Reading the interface between a minibinder and bacterial thioredoxin

The surface covered by the binder lay around thioredoxin's redox-active cysteine pair. It was made largely of loops, offering exposed backbone, a tryptophan, several small or aliphatic side chains and a few positive charges.

The thioredoxin target: MSNATNSEKLIILTDATFQKTISKGVTLVDFWAPWCTPCKIQGPIVSEVAEAIGDKASICKLDVDQNKKIASKLKIRSIPTIIIFKDGEPVKQFIGVKTKAVLLKSVLALTN

The starting 70-residue binder: DPFYFDEELLELYEEMMDKFFEFLAKLQYFLHHYRKNGGKASREEEEELYEKYQKFLEAFQRFIRRLLQQ

Backbone model:
């Protein structure tokens, strides 16, 4: 899977980097897979959120096919799924495609 | 006012679309898992998919009923 069109501020997570990245601050993670057609809709939206949020939060993607340890640990059973973490704890979950406005509102509410 | 905002109809449409995308998210995951498991799914997996489908259908019916009342 190529991230060539993703925002420069978008962070690509792996099983190895997941825990460190979510440990401090607000982190939004888009759980996706290459075979997931609705994920192709969600991906560009998440990139736009990353551009809009800037340094206020970490906006991330995790490919569940390549990163099965974290996907299994979090019991991801639908994709796309978005989970927002605050200081390492999951605080919000969205299943299915969500708009930029919904995601921005949820992230900004947690950065205060 | 010749332009009329039907806030209830918009809310029903948004709920319908939310349930549709929740169903699609489950369906994509179900089909992938089903194929990888040799064309098998557990009763739990089938029930979860059916539940998401039913919730979408209910939201669709509420939207259509309100739309037809216009």
């Amino acid at each position: 899977m190529s991230n060539a069109t993703n925002s420069e501020k978008l962070i690509i997570l792996t099983d190895a980097t997941f825990q460190k990245t979510i440990s401090k601050g607000v982190t939004l993670v888009d759980f996706w897979a290459p075979w997931c057609t609705p994920c192709k809709i969600q991906g560009p939206i998440v990139s736009e959120v990353a551009e809009a949020i800037g340094d206020k939060a970490s906006i991330c993607k995790l490919d569940v096919d390549q990163n099965k340890k974290i996907a299994s640990k979090l019991k991801i059973r639908s994709i796309p799924t978005i989970i927002i973490f605050k200081d390492g704890e999951p605080v919000k979950q969205f299943i299915g495609v969500k708009t930029k406005a919904v995601l921005l509102k949820s992230v900004l509410a947690l950065t205060n | 006012d010749p332009f009329y905002f039907d806030e209830e109809l918009l809310e029903l449409y948004e709920e319908m679309m939310d349930k549709f995308f929740e169903f699609l998210a489950k369906l994509q995951y179900f089909l992938h898992h089903y194929r990888k498991n040799g064309g098998k799914a557990s009763r739990e997996e089938e029930e979860e998919l059916y539940e998401k489908y039913q919730k979408f259908l209910e939201a669709f019916q509420r939207f259509i009923r309100r739309l037809l009342q216009q």

All structures and effects on binding here were computed, not measured. The binder's first helix lay across the site, with its second helix reaching the target's Arg77. Each step mutated the template, meaning the best binder so far, and was compared with it.

Step 1. K26Q replaced a first-helix lysine that hydrogen-bonded to the backbone of target Arg77, despite their like charges. The predicted outcome was a loss of binding. Gln26 kept that bond and added one with target Ser78, but binder Ala25 and Gln28 lost their hydrogen bonds to the target, which perhaps outweighed any relief of repulsion.

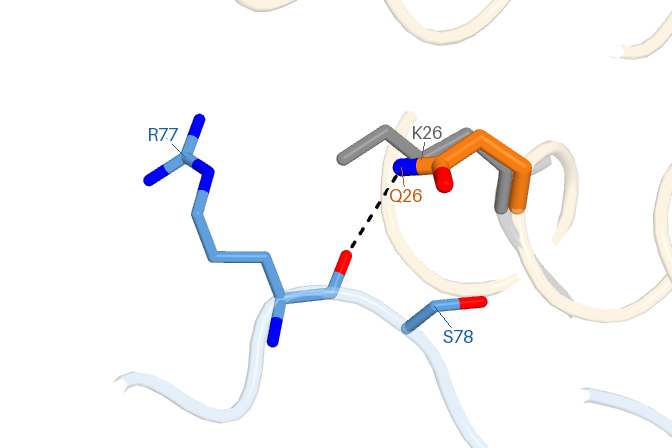
K26Q beside target Arg77 and Ser78, with the old side chain gray, the new one orange and target residues blue. Only one of the repeated predictions is pictured each time, with dashes for its possible hydrogen bonds; only those that persist from model to model count as bonds in the text.

Step 2. L24F and K26I changed a first-helix leucine grazing target Pro38 and the lysine beside target Arg77. The model estimated essentially unchanged binding. Phe24 settled against Pro38 and Ile26 against target Ser78, while binder Glu48 lost its salt bridge to Arg77. Gains and losses may have cancelled.

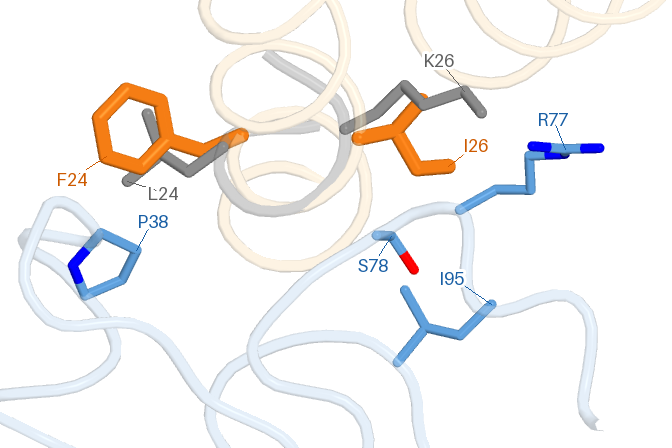
L24F and K26I with target Pro38, Arg77, Ser78 and Ile95.

Step 3. F21Y added a hydroxyl to a first-helix ring resting on target Gly96 and Val97. The variant's predicted hold was about the same. Tyr21 made the same contacts, suggesting that the hydroxyl contributed little.

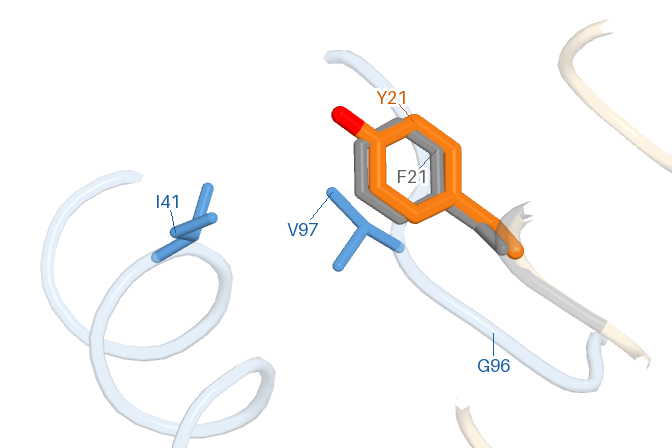
F21Y with target Ile41, Gly96 and Val97.

Step 4. A25W and Q28H altered the middle of the first helix. Ala25 had nestled against target Ser78 and Ile79, bonding backbone to backbone with Ile79; Gln28 had touched target Pro38 and hydrogen-bonded to the Thr37 backbone. This binder was predicted to engage far less tightly than the template. No reliable bound arrangement emerged. Tryptophan's bulk was a plausible cause, although the mutations were not separated.

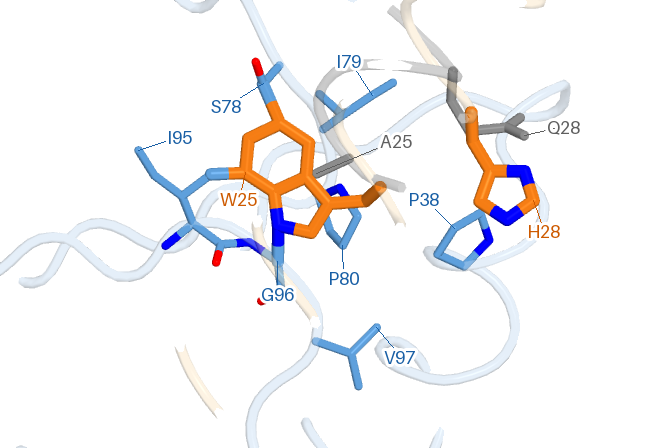
A25W and Q28H near target Pro38, Ser78, Ile79 and Pro80.

Step 5. Q28T shortened the glutamine that reached target Thr37 and Pro38. This form was predicted to outperform the template, and replaced it. Thr28 gave up the hydrogen bond but fitted against target Trp35, Cys36 and Pro38, and binder His33 also met Trp35. A compact side chain apparently suited the active-site loop.

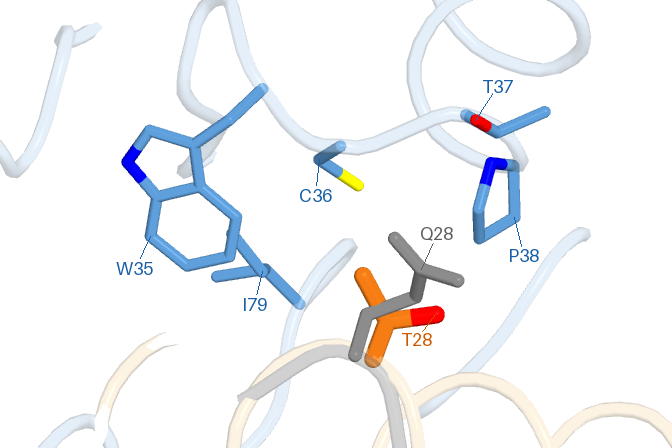
Q28T with target Trp35, Cys36, Thr37 and Pro38.

Step 6. Y29Q removed a first-helix ring lying along the target loop from Ile76 to Ser78. With it, the hold was expected to loosen greatly. Gln29 still touched Arg77 and Ser78 and bonded to the Ser78 backbone, but binder Ala25 lost its backbone bond and His33 left target Trp35. The ring probably helped seat the whole helix.

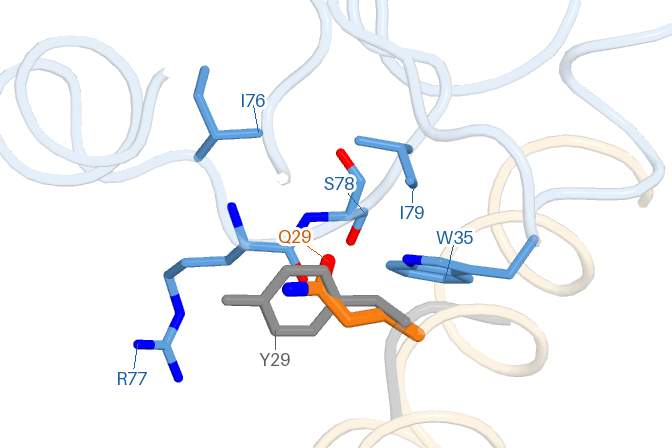
Y29Q with target Ile76, Arg77, Ser78 and Ile79.

Step 7. L24V and E45Q changed the leucine against target Pro38 and a second-helix glutamate that only brushed target Arg77. The computed outcome was no real change in binding. Val24 retained its contact and Gln45 remained marginal, so neither substitution appeared to disturb the fit.

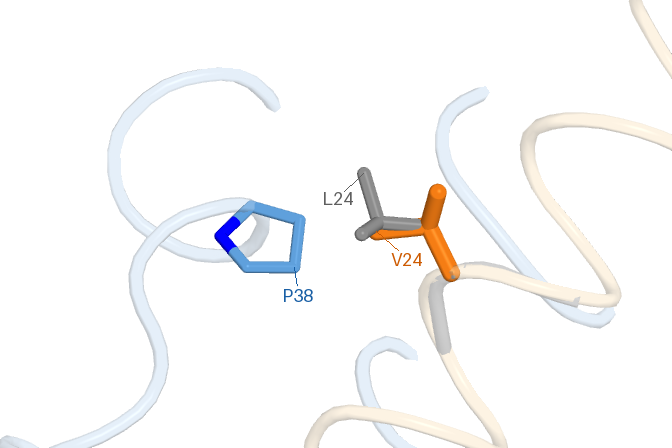
L24V beside target Pro38.

Step 8. E45D shortened that same glutamate at the fringe of target Arg77. The model estimated stronger binding, and the variant became the template. Asp45 formed a salt bridge with Arg77, displacing binder Glu48 as its partner, and binder Ala25 regained contact with target Ser78. The shorter acid may have met the arginine in a more favorable position.

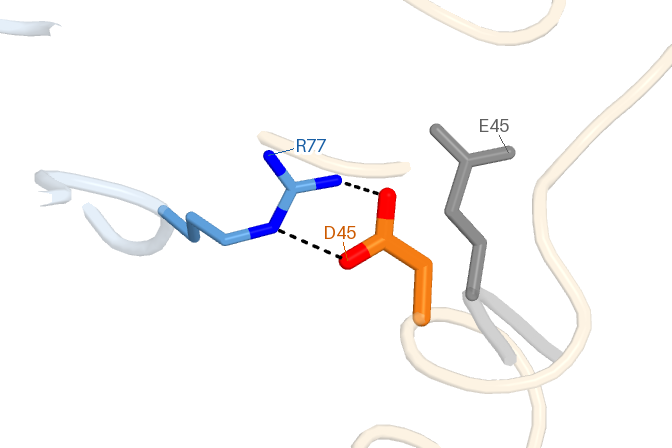
E45D beside target Arg77.

Step 9. E22M and D45L replaced a first-helix glutamate lying against target Ile95 and the aspartate paired with target Arg77. The predicted hold was weaker. Met22 kept the Ile95 contact, whereas Leu45 hardly reached Arg77, which paired with binder Glu48 again. Losing the aspartate's salt bridge was the likelier cause, though methionine could have contributed.

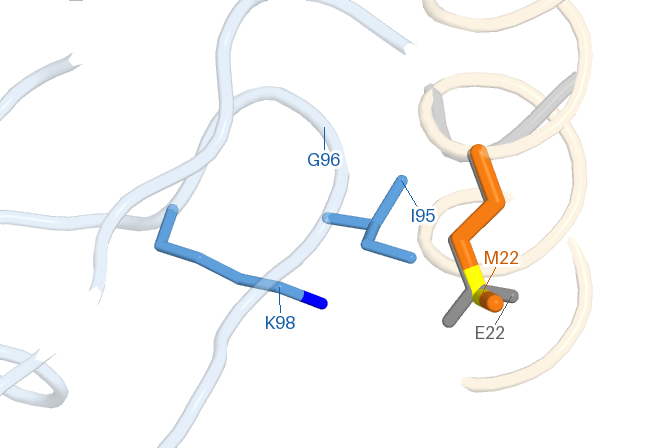
E22M with target Ile95, Gly96 and Lys98.

Step 10. F21Y was tried on the updated template, where Phe21 still covered target Gly96 and Val97. This binder was predicted to engage about as tightly as the template. Tyrosine preserved both contacts, presumably through the same ring surface.

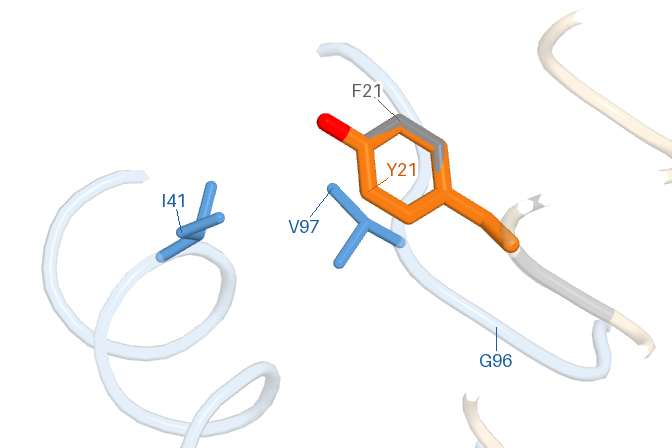
F21Y near target Ile41, Gly96 and Val97.

Step 11. A25V enlarged the alanine tucked against target Ser78 and Ile79. This form performed far worse than the template in the prediction. It could not be placed on the target with confidence. Even two extra methyl groups probably left too little room for the backbones to meet.

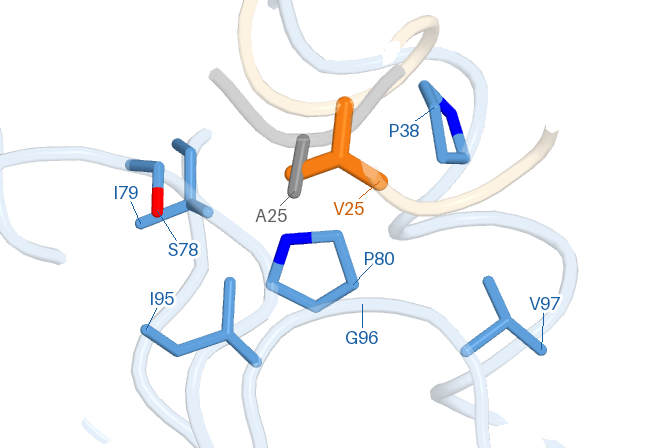
A25V with target Pro38, Ser78, Ile79 and Pro80.

Step 12. Y29W and E48D changed the tyrosine now resting on target Arg77 and Ser78 and a second-helix glutamate skimming Ser78. With both present, the hold was expected to tighten, and both entered the template. Trp29 extended its packing to target Ile79 and hydrogen-bonded to the Ile76 backbone; Asp48 made no lasting contact. The indole's broad face and NH donor offered a likely explanation, but neither mutation was tested alone.

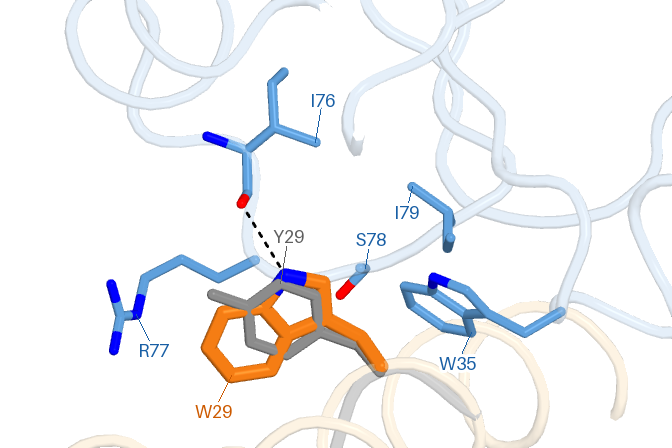
Y29W with target Ile76, Arg77, Ser78 and Ile79.

Step 13. F21H put a smaller, more polar ring in place of the one on target Gly96 and Val97. The predicted outcome was little change in binding. His21 touched both residues, suggesting that this patch accepted rings of differing polarity.

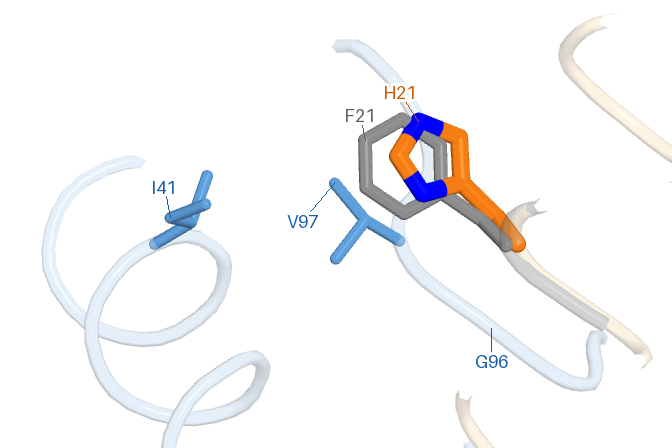
F21H with target Ile41, Gly96 and Val97.

Step 14. K26M replaced the lysine bonded to the backbone of target Arg77. The model estimated diminished binding. Met26 made only glancing contact with Arg77 and Ser78, and binder Trp29 lost its hydrogen bond to target Ile76, although binder Asp48 gained a salt bridge to Arg77. As with glutamine, removing lysine seemed to unsettle neighboring bonds.

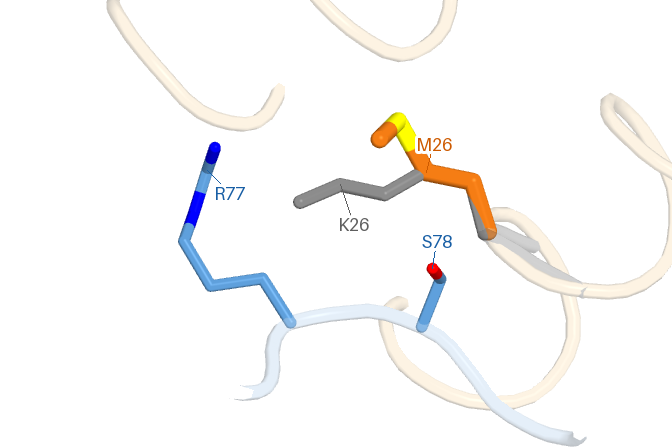
K26M with target Arg77 and Ser78.

Step 15. F21Y was tested again, now alongside Trp29, at the ring covering target Gly96 and Val97. The computed hold was essentially unchanged. So were the contacts, with the hydroxyl apparently finding no useful partner.

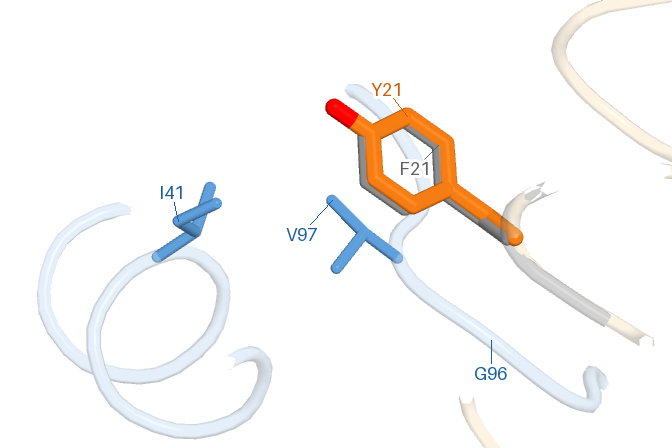
F21Y beside target Ile41, Gly96 and Val97.

Step 16. H33Y exchanged a first-helix histidine that leaned on target Trp35. This binder was predicted to engage about as tightly as the template. Tyr33 leaned on the same tryptophan, so either ring seemed sufficient.

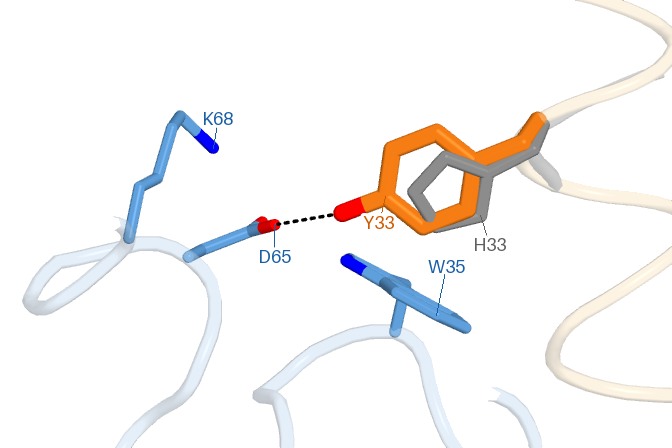
H33Y with target Trp35, Asp65 and Lys68.

Step 17. T28Q reverted the threonine fitted against target Trp35, Cys36 and Pro38. This form was predicted to perform worse than the template. Gln28 recovered its hydrogen bond to target Thr37 but lost Trp35 and Cys36, and binder Glu22 slipped off target Ile95. Close packing again appeared more valuable here than that bond.

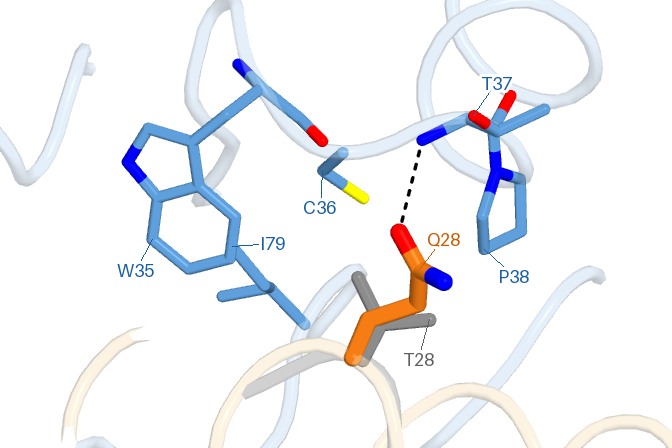
T28Q with target Trp35, Cys36, Thr37 and Pro38.

Step 18. A25L enlarged the alanine whose backbone bonded to target Ile79. With leucine present, the hold was expected to loosen sharply. Leu25 reached target Pro38, Pro80 and Ile95, but the backbone bond vanished. Binder Phe21 left target Gly96 and Val97, and binder Asp18 lost its salt bridge to target Lys98. The extra bulk probably pushed the helix out of position.

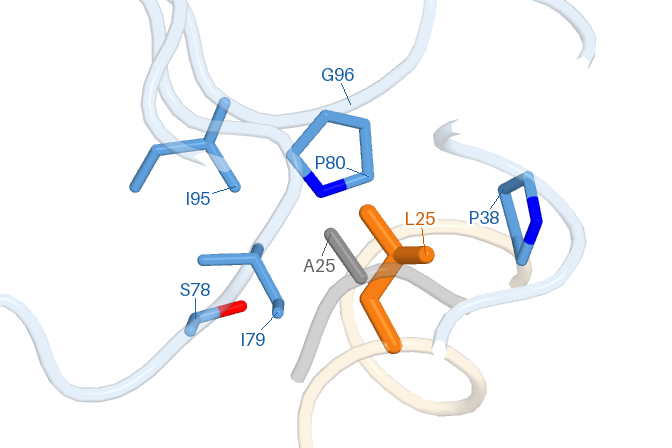
A25L with target Pro38, Ile79, Pro80 and Ile95.

Step 19. H32M and K52Y replaced a first-helix histidine against target Trp35 and a second-helix lysine just reaching target Ser78. The predicted outcome was a loss of binding. Met32 still touched Trp35, and Tyr52 grazed target Ile95. Binder Lys26 lost its bond to target Arg77 and binder Phe21 shifted from target Gly96 toward Ile41, but the contacts did not reveal which mutation was responsible.

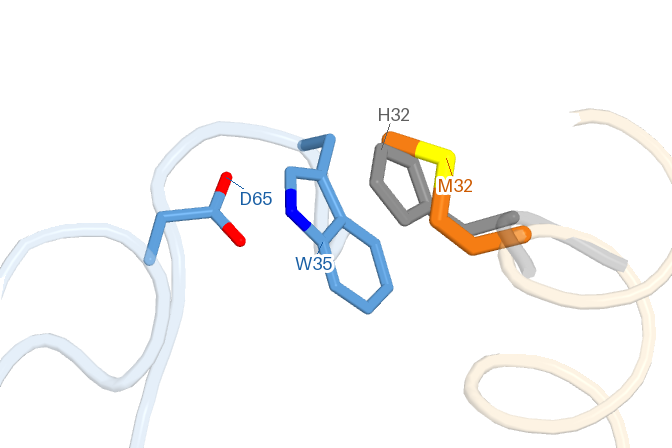
H32M with target Trp35 and Asp65.

The best design came from step 12. It carried Q28T, Y29W, E45D and E48D, and was predicted to bind far better than the starting binder, with a confidently modelled interface.

Its sequence: DPFYFDEELLELYEEMMDKFFEFLAKLTWFLHHYRKNGGKASREDEEDLYEKYQKFLEAFQRFIRRLLQQ

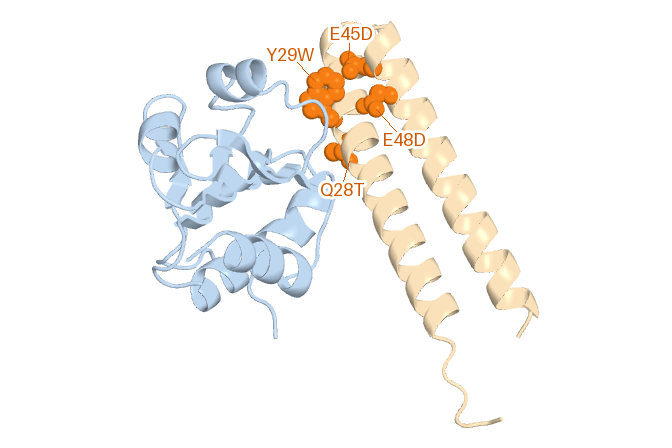
The final complex, with the target pale blue, the binder pale orange and side chains differing from the start as orange spheres.

The predictions favored a helix seated close against the target's loops. On the binder, that meant alanine at 25 beside target Ile79, compact threonine at 28 against target Trp35, Cys36 and Pro38, and a large aromatic at 29 along the Ile76 to Ile79 loop, with tryptophan in the best design. They also favored aspartate at 45 opposite target Arg77, and lysine at 26 despite that arginine's charge.

Binder positions 21 and 33 accepted each ring tried, and 24 tolerated different hydrophobic residues in paired mutations. Binder Asp18, Glu22 and His32 completed the interface at target Lys98, Ile95 and Trp35, though none was tested alone. Above all, the predictions argued against added bulk at 25 and loss of the ring at 29, and less strongly against glutamine at 28 or glutamine or methionine at 26.